Target, an HTH crp-type domain-containing protein: MSHEYCVELVPIFNHLPKESMALISKVAQHRTYKKDDYLFRADESGEALYIVHSGEVRLFHLTHEGDEQLLRVLYPGDFTGEWSLFNTVQNDETFAQVTMDSEICVIPVDKFQEMLLDYPQVALKLLEEMSRRLSQSQEQTIHIANRPIAKRLAWYLTSEIGPDRSTAKVHLPLSRKDLATYLGTTPESITRAFKQLEERGLIDQLSSDVIVVPVVDELRLYI

Starting minibinder: SVFTNKQIVMTVKLQAKIMEALFKKYLKKFSKKEQKKIKKLLNILADYIEAGEKRILTLKEQKHILKVIDEIIKLMYKNIIYN

A model of the two together, with the target as the first chain:
Amino acid sequence: MSHEYCVELVPIFNHLPKESMALISKVAQHRTYKKDDYLFRADESGEALYIVHSGEVRLFHLTHEGDEQLLRVLYPGDFTGEWSLFNTVQNDETFAQVTMDSEICVIPVDKFQEMLLDYPQVALKLLEEMSRRLSQSQEQTIHIANRPIAKRLAWYLTSEIGPDRSTAKVHLPLSRKDLATYLGTTPESITRAFKQLEERGLIDQLSSDVIVVPVVDELRLYI
Amino acid sequence: SVFTNKQIVMTVKLQAKIMEALFKKYLKKFSKKEQKKIKKLLNILADYIEAGEKRILTLKEQKHILKVIDEIIKLMYKNIIYN
Repeated sequence: MSHEYCVELVPIFNHLPKESMALISKVAQHRTYKKDDYLFRADESGEALYIVHSGEVRLFHLTHEGDEQLLRVLYPGDFTGEWSLFNTVQNDETFAQVTMDSEICVIPVDKFQEMLLDYPQVALKLLEEMSRRLSQSQEQTIHIANRPIAKRLAWYLTSEIGPDRSTAKVHLPLSRKDLATYLGTTPESITRAFKQLEERGLIDQLSSDVIVVPVVDELRLYI
Repeated sequence: SVFTNKQIVMTVKLQAKIMEALFKKYLKKFSKKEQKKIKKLLNILADYIEAGEKRILTLKEQKHILKVIDEIIKLMYKNIIYN
């Protein structure tokens, strides 16, 4: 497993000339994390960009009541830590925890800043991705505020499948507790929502974390 | 994922810092008209950042922020990348 594979997975890097990717790969460090380890906790300074090479990372923060609110799940090729660039932000709320054994590529922030200024195409792709995340949050806010739980769950499942699939098997990356937090509800309400979708023939629950969607377009229309 | 107001403001602040850094480094790639426009757009973002540090930004304000950022990004592609 090489540093080059991390860079090649990431859209903001994989359009760069080979020489530029090699420079980034030289400064990247491979780190191995065991399930439930933290990349960082709230109030820890993040001085690096973290790229998932393999495995999975969840980003969350704690509510006033001590409940976890899921922000994102990172898959191979996804990244976090960009907020520490240019010393614009302190991390006083966000935790990053691996959900399984993971390989993470770590790029020091100062080296990443130099790269953004020297390779503006990379910087512009990063800016676009940040805007996409904000837009996605706006869409999710509308769905959570305005929808019954079963429709929120349908929306979530279809977003995990992506476009251009007629049937799908969804491997839920989150526990039912984490999913309930993500959708702004309780574990009991999520359980009822799964049952409602199943009763309507929109999903089949193979196990607690594996869901079959026989006709993806029907689930989309239910939203 | 749903961003808190603090996360929205933090994200926009970082975007503004990156755009300001690119603007300064590549200043002469922009016409004087474009330079004035980018300065105006960056000031709009600064006003939203200041407001967001004091209160929760509305969805309408968040949509406007995204449009402003998109306009700056388009000018930067045009003049730094495609020029």

All structures, and all judgments of whether a swap strengthened, weakened or preserved binding, were computed rather than measured.

The first variant, p.Met10Lys/p.Leu14Val, was predicted to bind more tightly than the starting design. Both swaps lay in the binder's first helix. Met10 had touched only target Val89, whereas Lys10 also lay against target Trp83 and formed a salt bridge with target Asp92. The smaller Val14 kept leucine's target neighbors, Glu82, Trp83, Leu85 and Met130, and added Thr88. Charge pairing, a better fit or both could have helped, and the two swaps went forward together in the working design.

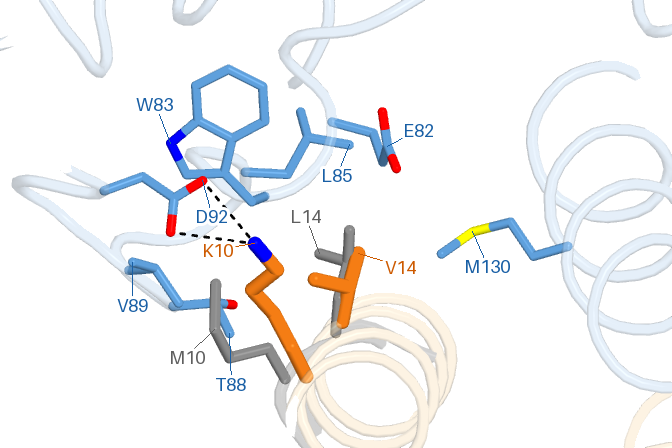
The p.Met10Lys/p.Leu14Val swaps near target Trp83, Thr88 and Asp92, with old side chains gray, new ones orange and target residues blue. These views use one predicted model apiece and draw its polar contacts as dashes; the text counts only contacts that most of the models share.

In the model, p.Ile8Leu/p.Val14Met associated with the target less readily than the working design did. Binder position 8, in the first helix, touched target Leu134 either way. Met14, however, lost valine's contacts with target Trp83 and Thr88, and the bridge from binder Lys10 to target Asp92 disappeared. The longer methionine may have fitted this site poorly, although its effect was not isolated.

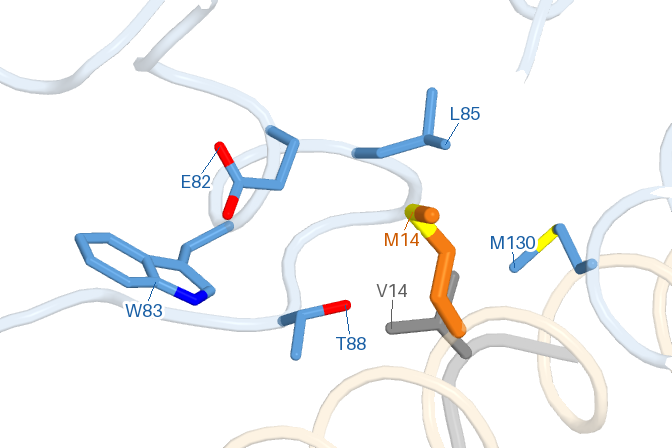
The p.Val14Met swap among target Glu82, Trp83, Leu85, Thr88 and Met130.

The predicted binding of p.Lys13Val/p.Ala21Leu paralleled that of the working design. In the binder's first helix, Val13 gave up lysine's contact with target Thr88, while Leu21 rested on target Phe86 just as alanine had. A new salt bridge between binder Lys6 and target Glu93 may have offset the loss. As with every tie, the swaps were not carried forward.

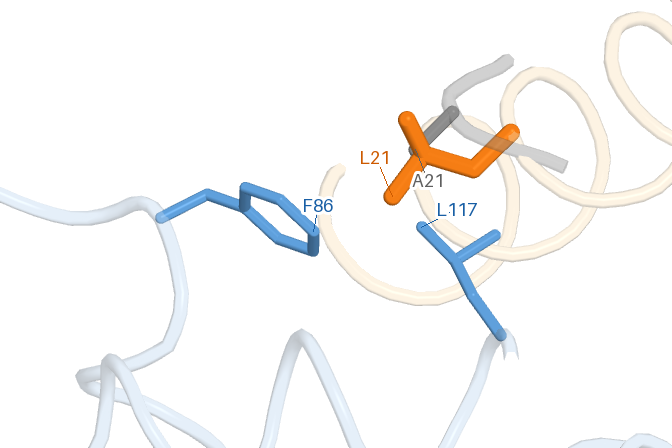
The p.Ala21Leu swap beside target Phe86 and Leu117.

For p.Val14Gln/p.Leu66Asn, the computed verdict was neutral. Binder Gln14 lost touch with target Glu82 but hydrogen-bonded to the target's Thr88 and Leu85 backbone. In the binder's third helix, Asn66 exchanged leucine's packing against target Ser131, Leu134 and Ser135 for a hydrogen bond to target Gln138. Polar side chains can apparently make up for lost packing when they find partners.

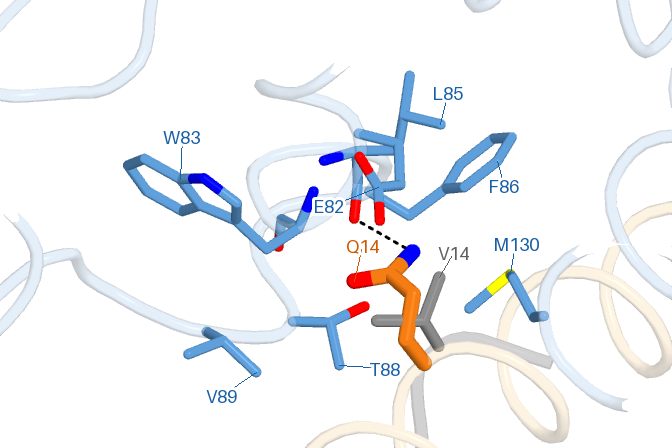
The p.Val14Gln swap with target Trp83, Leu85, Thr88 and Met130.

The p.Lys10Arg/p.Lys25Leu variant was expected to bind on par with the working design. Binder Arg10 preserved lysine's positive charge and contacts, including the bridge to target Asp92. Farther along the first helix, Leu25 still touched target Leu117 but lost the hydrogen bond to its backbone and the salt bridge to target Asp118. Those polar links therefore seemed dispensable.

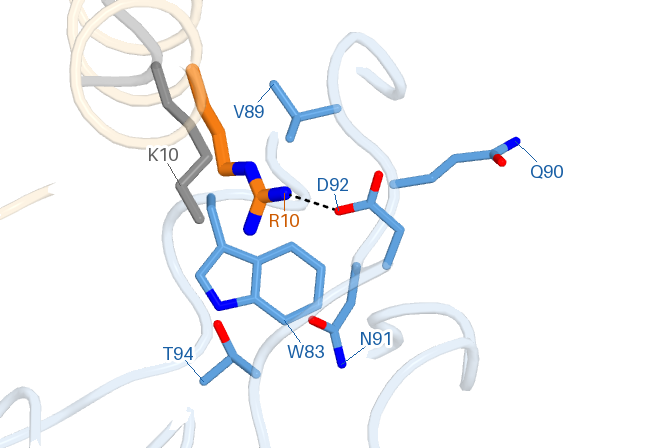
The p.Lys10Arg swap near target Trp83, Val89 and Asp92.

With p.Ala21Leu/p.Met76Leu, the binder was modelled to associate as readily as the working design. Each leucine kept its predecessor's partner: target Phe86 for position 21, and target Leu124 for position 76 in the third helix. Exchanging one nonpolar side chain for another appeared to change little at these sites.

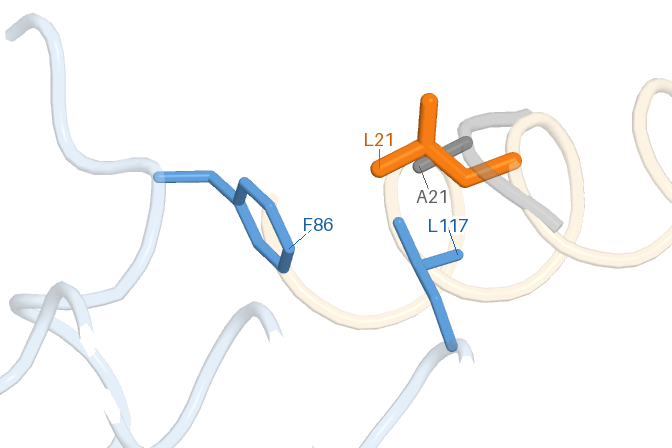
The p.Ala21Leu swap in this variant, with target Phe86 and Leu117.

The computed binding of p.Lys10Asn/p.Gln15Leu matched that of the working design. Binder Asn10 held on to target Val89 but lost Trp83 and the bridge to Asp92. Binder Lys6 took over that bridge, which may have cushioned the change. In the same helix, Leu15 stayed against target Leu127 and Met130 but could not make glutamine's hydrogen bonds to the target's Ser131 and Leu127 backbone, suggesting that these were not essential.

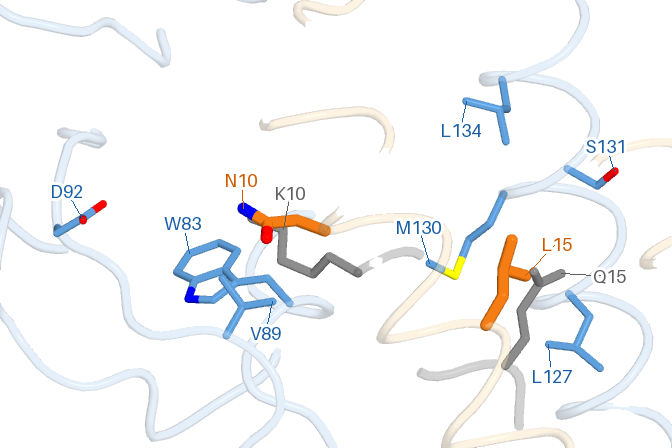
The p.Lys10Asn/p.Gln15Leu swaps with target Val89, Asp92, Leu127, Met130 and Ser131.

On p.Leu59Ile/p.Ile81Leu, the prediction was neutral. Both swaps moved a branch point on a third-helix side chain without changing its size. Binder position 59 shifted from target Gln138 and Ile142 to Thr141 and Ile142, while binder position 81 stayed against target Pro120, Gln121 and Leu124. Either shape seemed to serve.

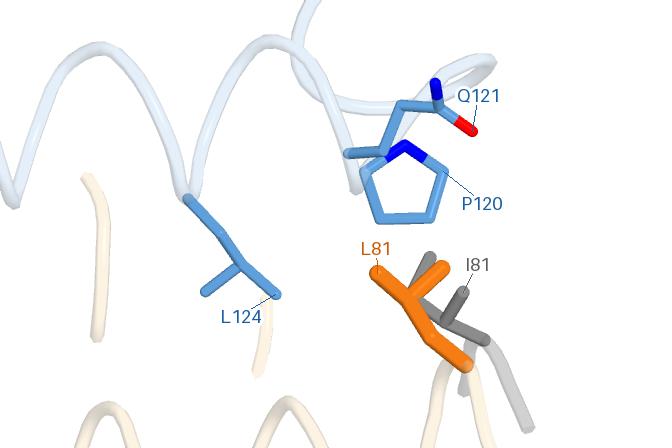
The p.Ile81Leu swap beside target Pro120, Gln121 and Leu124.

The p.Val12Ile/p.Gln62Met variant was predicted to bind about as tightly as the working design. Binder position 12, in the first helix, only grazed target Leu134 with either residue. In the third helix, Met62 retained glutamine's contact with target Gln138 and also reached target Leu134, but this extra nonpolar contact brought no evident benefit.

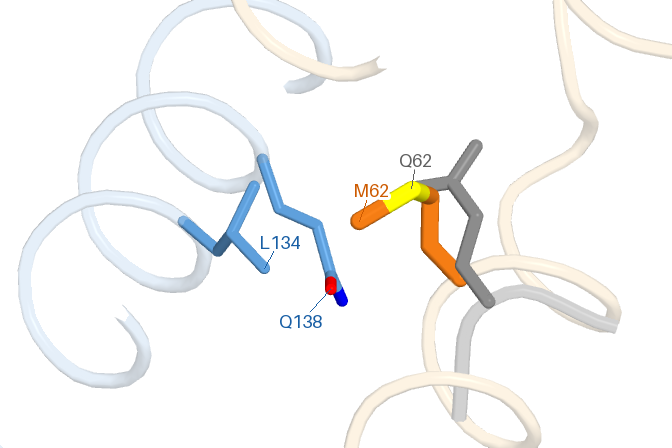
The p.Gln62Met swap near target Leu134 and Gln138.

A binder carrying p.Met19Ile/p.Leu59Gln was expected to engage the target as readily as the working design. Its first-helix Ile19 covered target Leu127 as methionine had. Its Gln59 replaced packing against target Gln138 and Ile142 with hydrogen bonds to Gln138, apparently an even trade beside a polar partner.

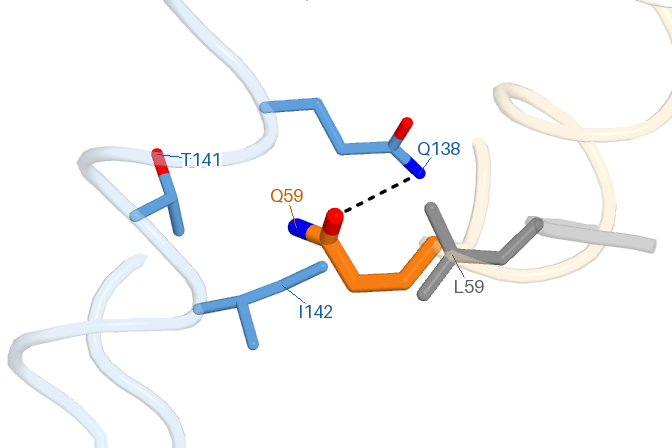
The p.Leu59Gln swap with target Gln138, Thr141 and Ile142.

In predicted binding, p.Lys6Arg/p.Ile38Val outperformed the working design. Lys6, early in the binder's first helix, had lacked a lasting partner, whereas Arg6 formed a salt bridge with target Glu93, plausibly helped by arginine's longer reach and broader charged group. Binder Phe3 also moved from target Arg133 and Leu134 to His61, Leu71 and Glu93. Position 38, in the second helix, made no stable target contact before or after, so arginine was the likelier contributor, though it was never tested alone. Both swaps joined the working design.

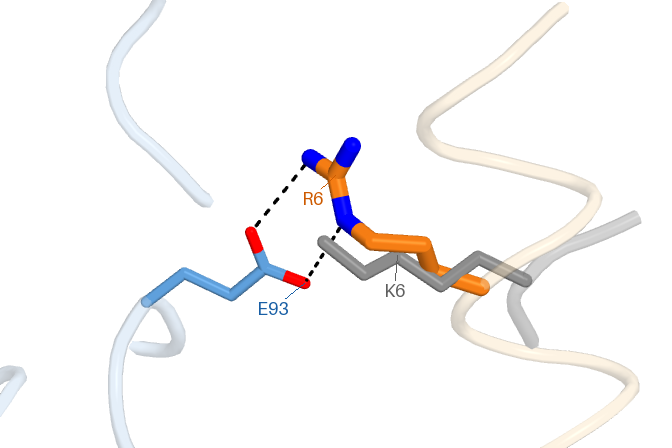
The p.Lys6Arg swap beside target Glu93.

For p.Gln7Glu/p.Ala21Lys, the modelled verdict against the updated working design was neutral. In the first helix, Glu7 kept the contact with target Leu71 and added a salt bridge to target Arg72, while Lys21 still touched target Phe86. Binder Phe3 left its new partners for target Arg72 and Arg133. Either the gains and losses cancelled, or neither mattered much.

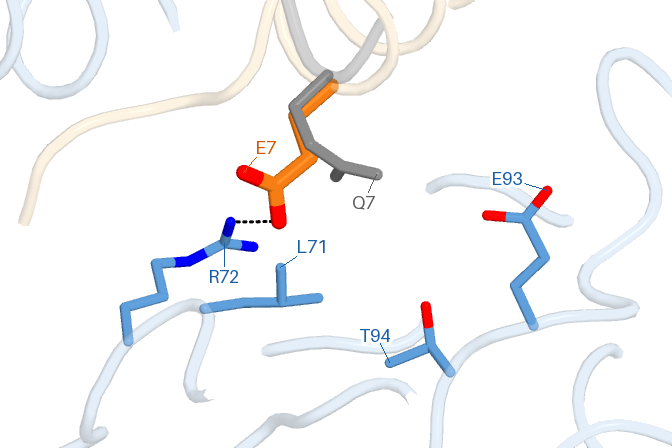
The p.Gln7Glu swap near target Leu71, Arg72, Glu93 and Thr94.

The p.Val12Leu/p.Lys63Glu variant came out level with the working design in predicted affinity. Binder Leu12, like valine, merely brushed target Leu134. Reversing the charge at third-helix position 63 removed a contact with target Gln138, which seemed to have contributed little.

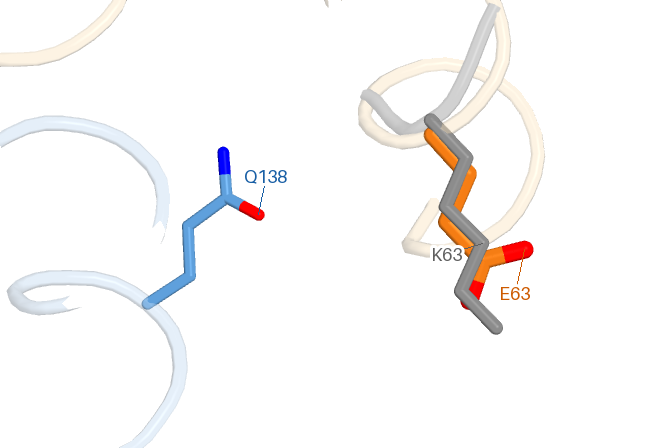
The p.Lys63Glu swap with target Gln138.

With p.Lys10His/p.Gln15Val, the binder was predicted to associate far less readily than the working design. Binder Lys10 had by now been touching target Val89 and bridging to both Asp92 and Glu93, but the mostly uncharged histidine touched only target Trp83. Binder Val15 kept glutamine's packing but lost its hydrogen bonds to target Leu127 and Ser131.

Similar losses had been tolerated in p.Lys10Asn/p.Gln15Leu, so missing bonds alone were an incomplete explanation. This time no replacement bridge to target Asp92 appeared, and valine, which is shorter and less favorable in a helix than leucine, may have suited binder position 15 less well.

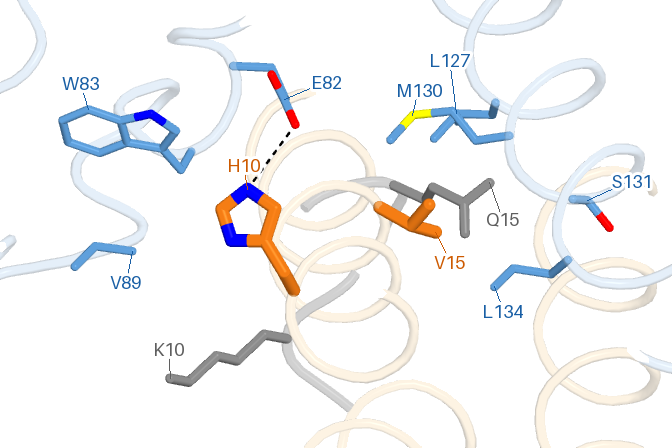
The p.Lys10His/p.Gln15Val swaps among target Trp83, Val89, Leu127, Met130 and Ser131.

The p.Ala21Ile/p.Leu66Ile variant underperformed the working design in computed binding. Binder Ile21 kept target Phe86 and added Leu117, while binder Ile66 kept target Leu134 and Ser135 but lost Ser131. These contacts explained little, since earlier variants had lost that Ser131 contact harmlessly. Leucine and lysine at 21 and asparagine at 66 had all been tolerated, so isoleucine's branching next to the helical backbone may have been awkward at one or both sites.

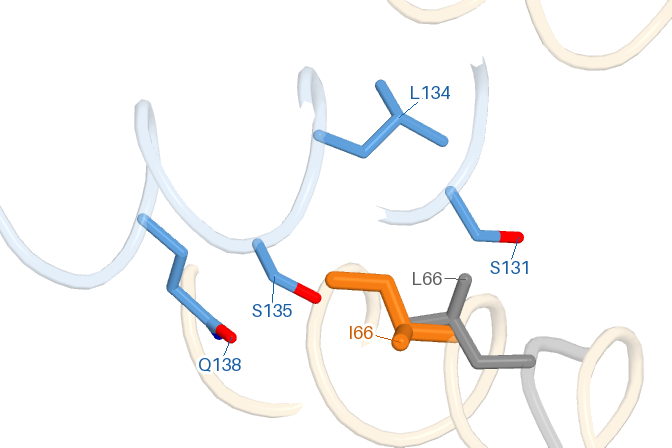
The p.Leu66Ile swap beside target Ser131, Leu134, Ser135 and Gln138.

On p.Ile18Glu/p.Ile81Asn, the predicted verdict was unfavorable. Ile18, in the binder's first helix, had nestled among target Leu85, Phe86, Leu126 and Leu127. Glutamate lost Leu85 and Leu126, gained target Ala123 and brought a charge into nonpolar surroundings, where shedding water is costly. Binder Asn81 gave up isoleucine's packing against target Pro120, Gln121 and Leu124, and only skimmed Gln121. Either swap could have caused the decline.

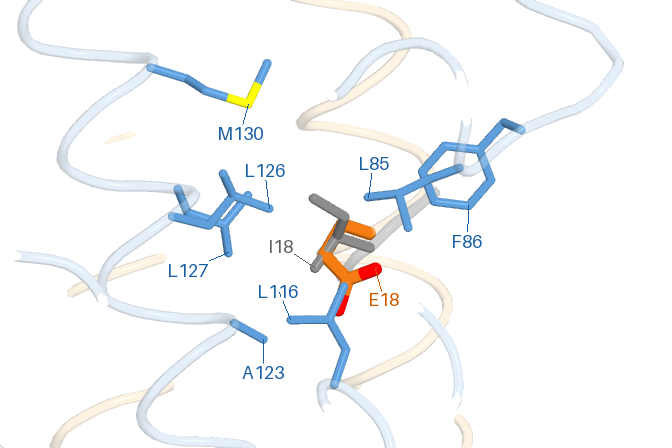
The p.Ile18Glu swap among target Leu85, Phe86, Ala123, Leu126 and Leu127.

The p.Arg6Asn/p.Lys13His variant was expected to bind more loosely than the working design. Neither new binder residue held a lasting contact: the short, neutral Asn6 lost the bridge to target Glu93, and His13 lost target Thr88. Because p.Lys13Val/p.Ala21Leu had shed the same Thr88 contact without penalty, losing arginine was the more probable cause.

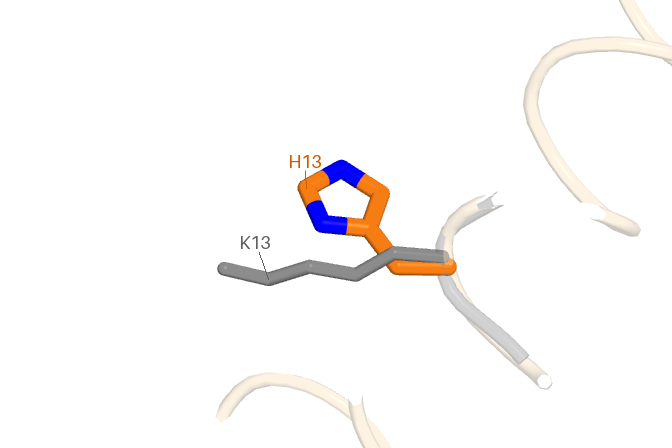
The p.Lys13His swap, with the old binder laid onto the new pose and no target residue near enough to draw.

In the model, p.Ile8Asn/p.Tyr77Ile associated as readily as the working design. Binder Asn8 stayed against target Leu134 and added a hydrogen bond to target Ser137. In the third helix, Ile77 scarcely reached target Leu124 and Glu128, whereas tyrosine had lain against both and hydrogen-bonded to Glu128. Gains around binder position 8 may have balanced that loss.

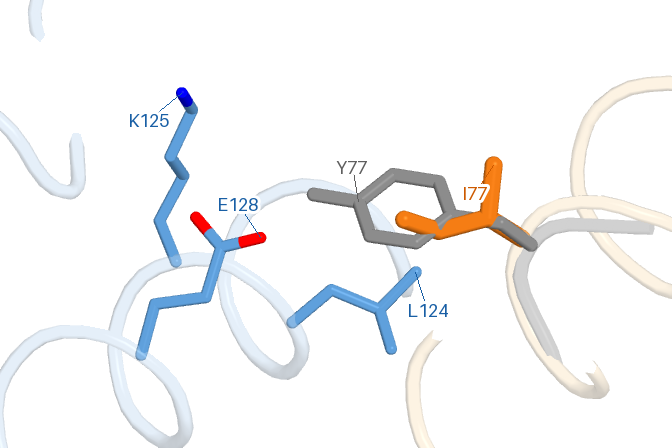
The p.Tyr77Ile swap near target Leu124, Lys125 and Glu128.

The best design overall was p.Lys6Arg/p.Met10Lys/p.Leu14Val/p.Ile38Val. It was predicted to bind far better than the starting minibinder, and its interface was modelled with confidence.

Final sequence: SVFTNRQIVKTVKVQAKIMEALFKKYLKKFSKKEQKKVKKLLNILADYIEAGEKRILTLKEQKHILKVIDEIIKLMYKNIIYN

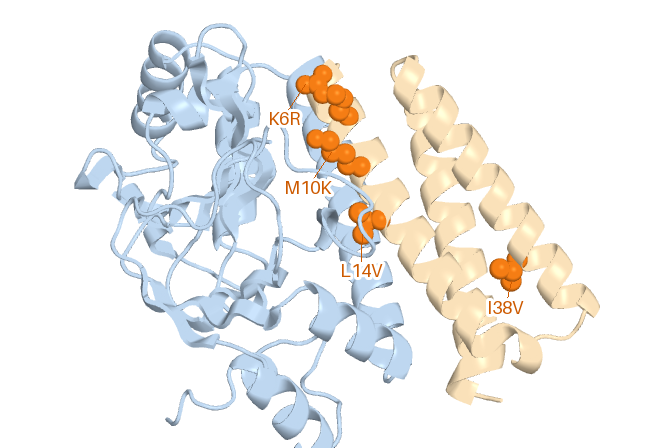
The whole final complex, with the target pale blue, the binder pale orange and the side chains that differ from the start as orange spheres.

Taken together, the predictions favored a binder that laid its first and third helices on the target's nonpolar surface and offered positive charge to target Asp92 and Glu93. Binder Arg6 and Lys10 supplied that charge, and arginine also served at 10. They favored a compact valine at binder position 14, against target Trp83, Leu85 and Met130, with hydrogen-bonding glutamine as an alternative. Glutamine or leucine suited binder position 15, and nonpolar Ile18 suited the patch around target Phe86 and Leu127. On the third helix, Leu66 met target Leu134, and isoleucine or leucine at 81 covered target Pro120 and Leu124. Binder positions 12, 25, 59, 62 and 63 accepted the swaps tried without predicted gain.

The predictions disfavored removing the positive charge at binder position 6 or 10 without a replacement salt bridge, and making binder positions 18 and 81 charged or polar. They also argued against methionine at 14, valine at 15, and isoleucine at 21 and 66. Each of these cautions came from paired swaps, so it was firmer for the pair tested than for either residue alone.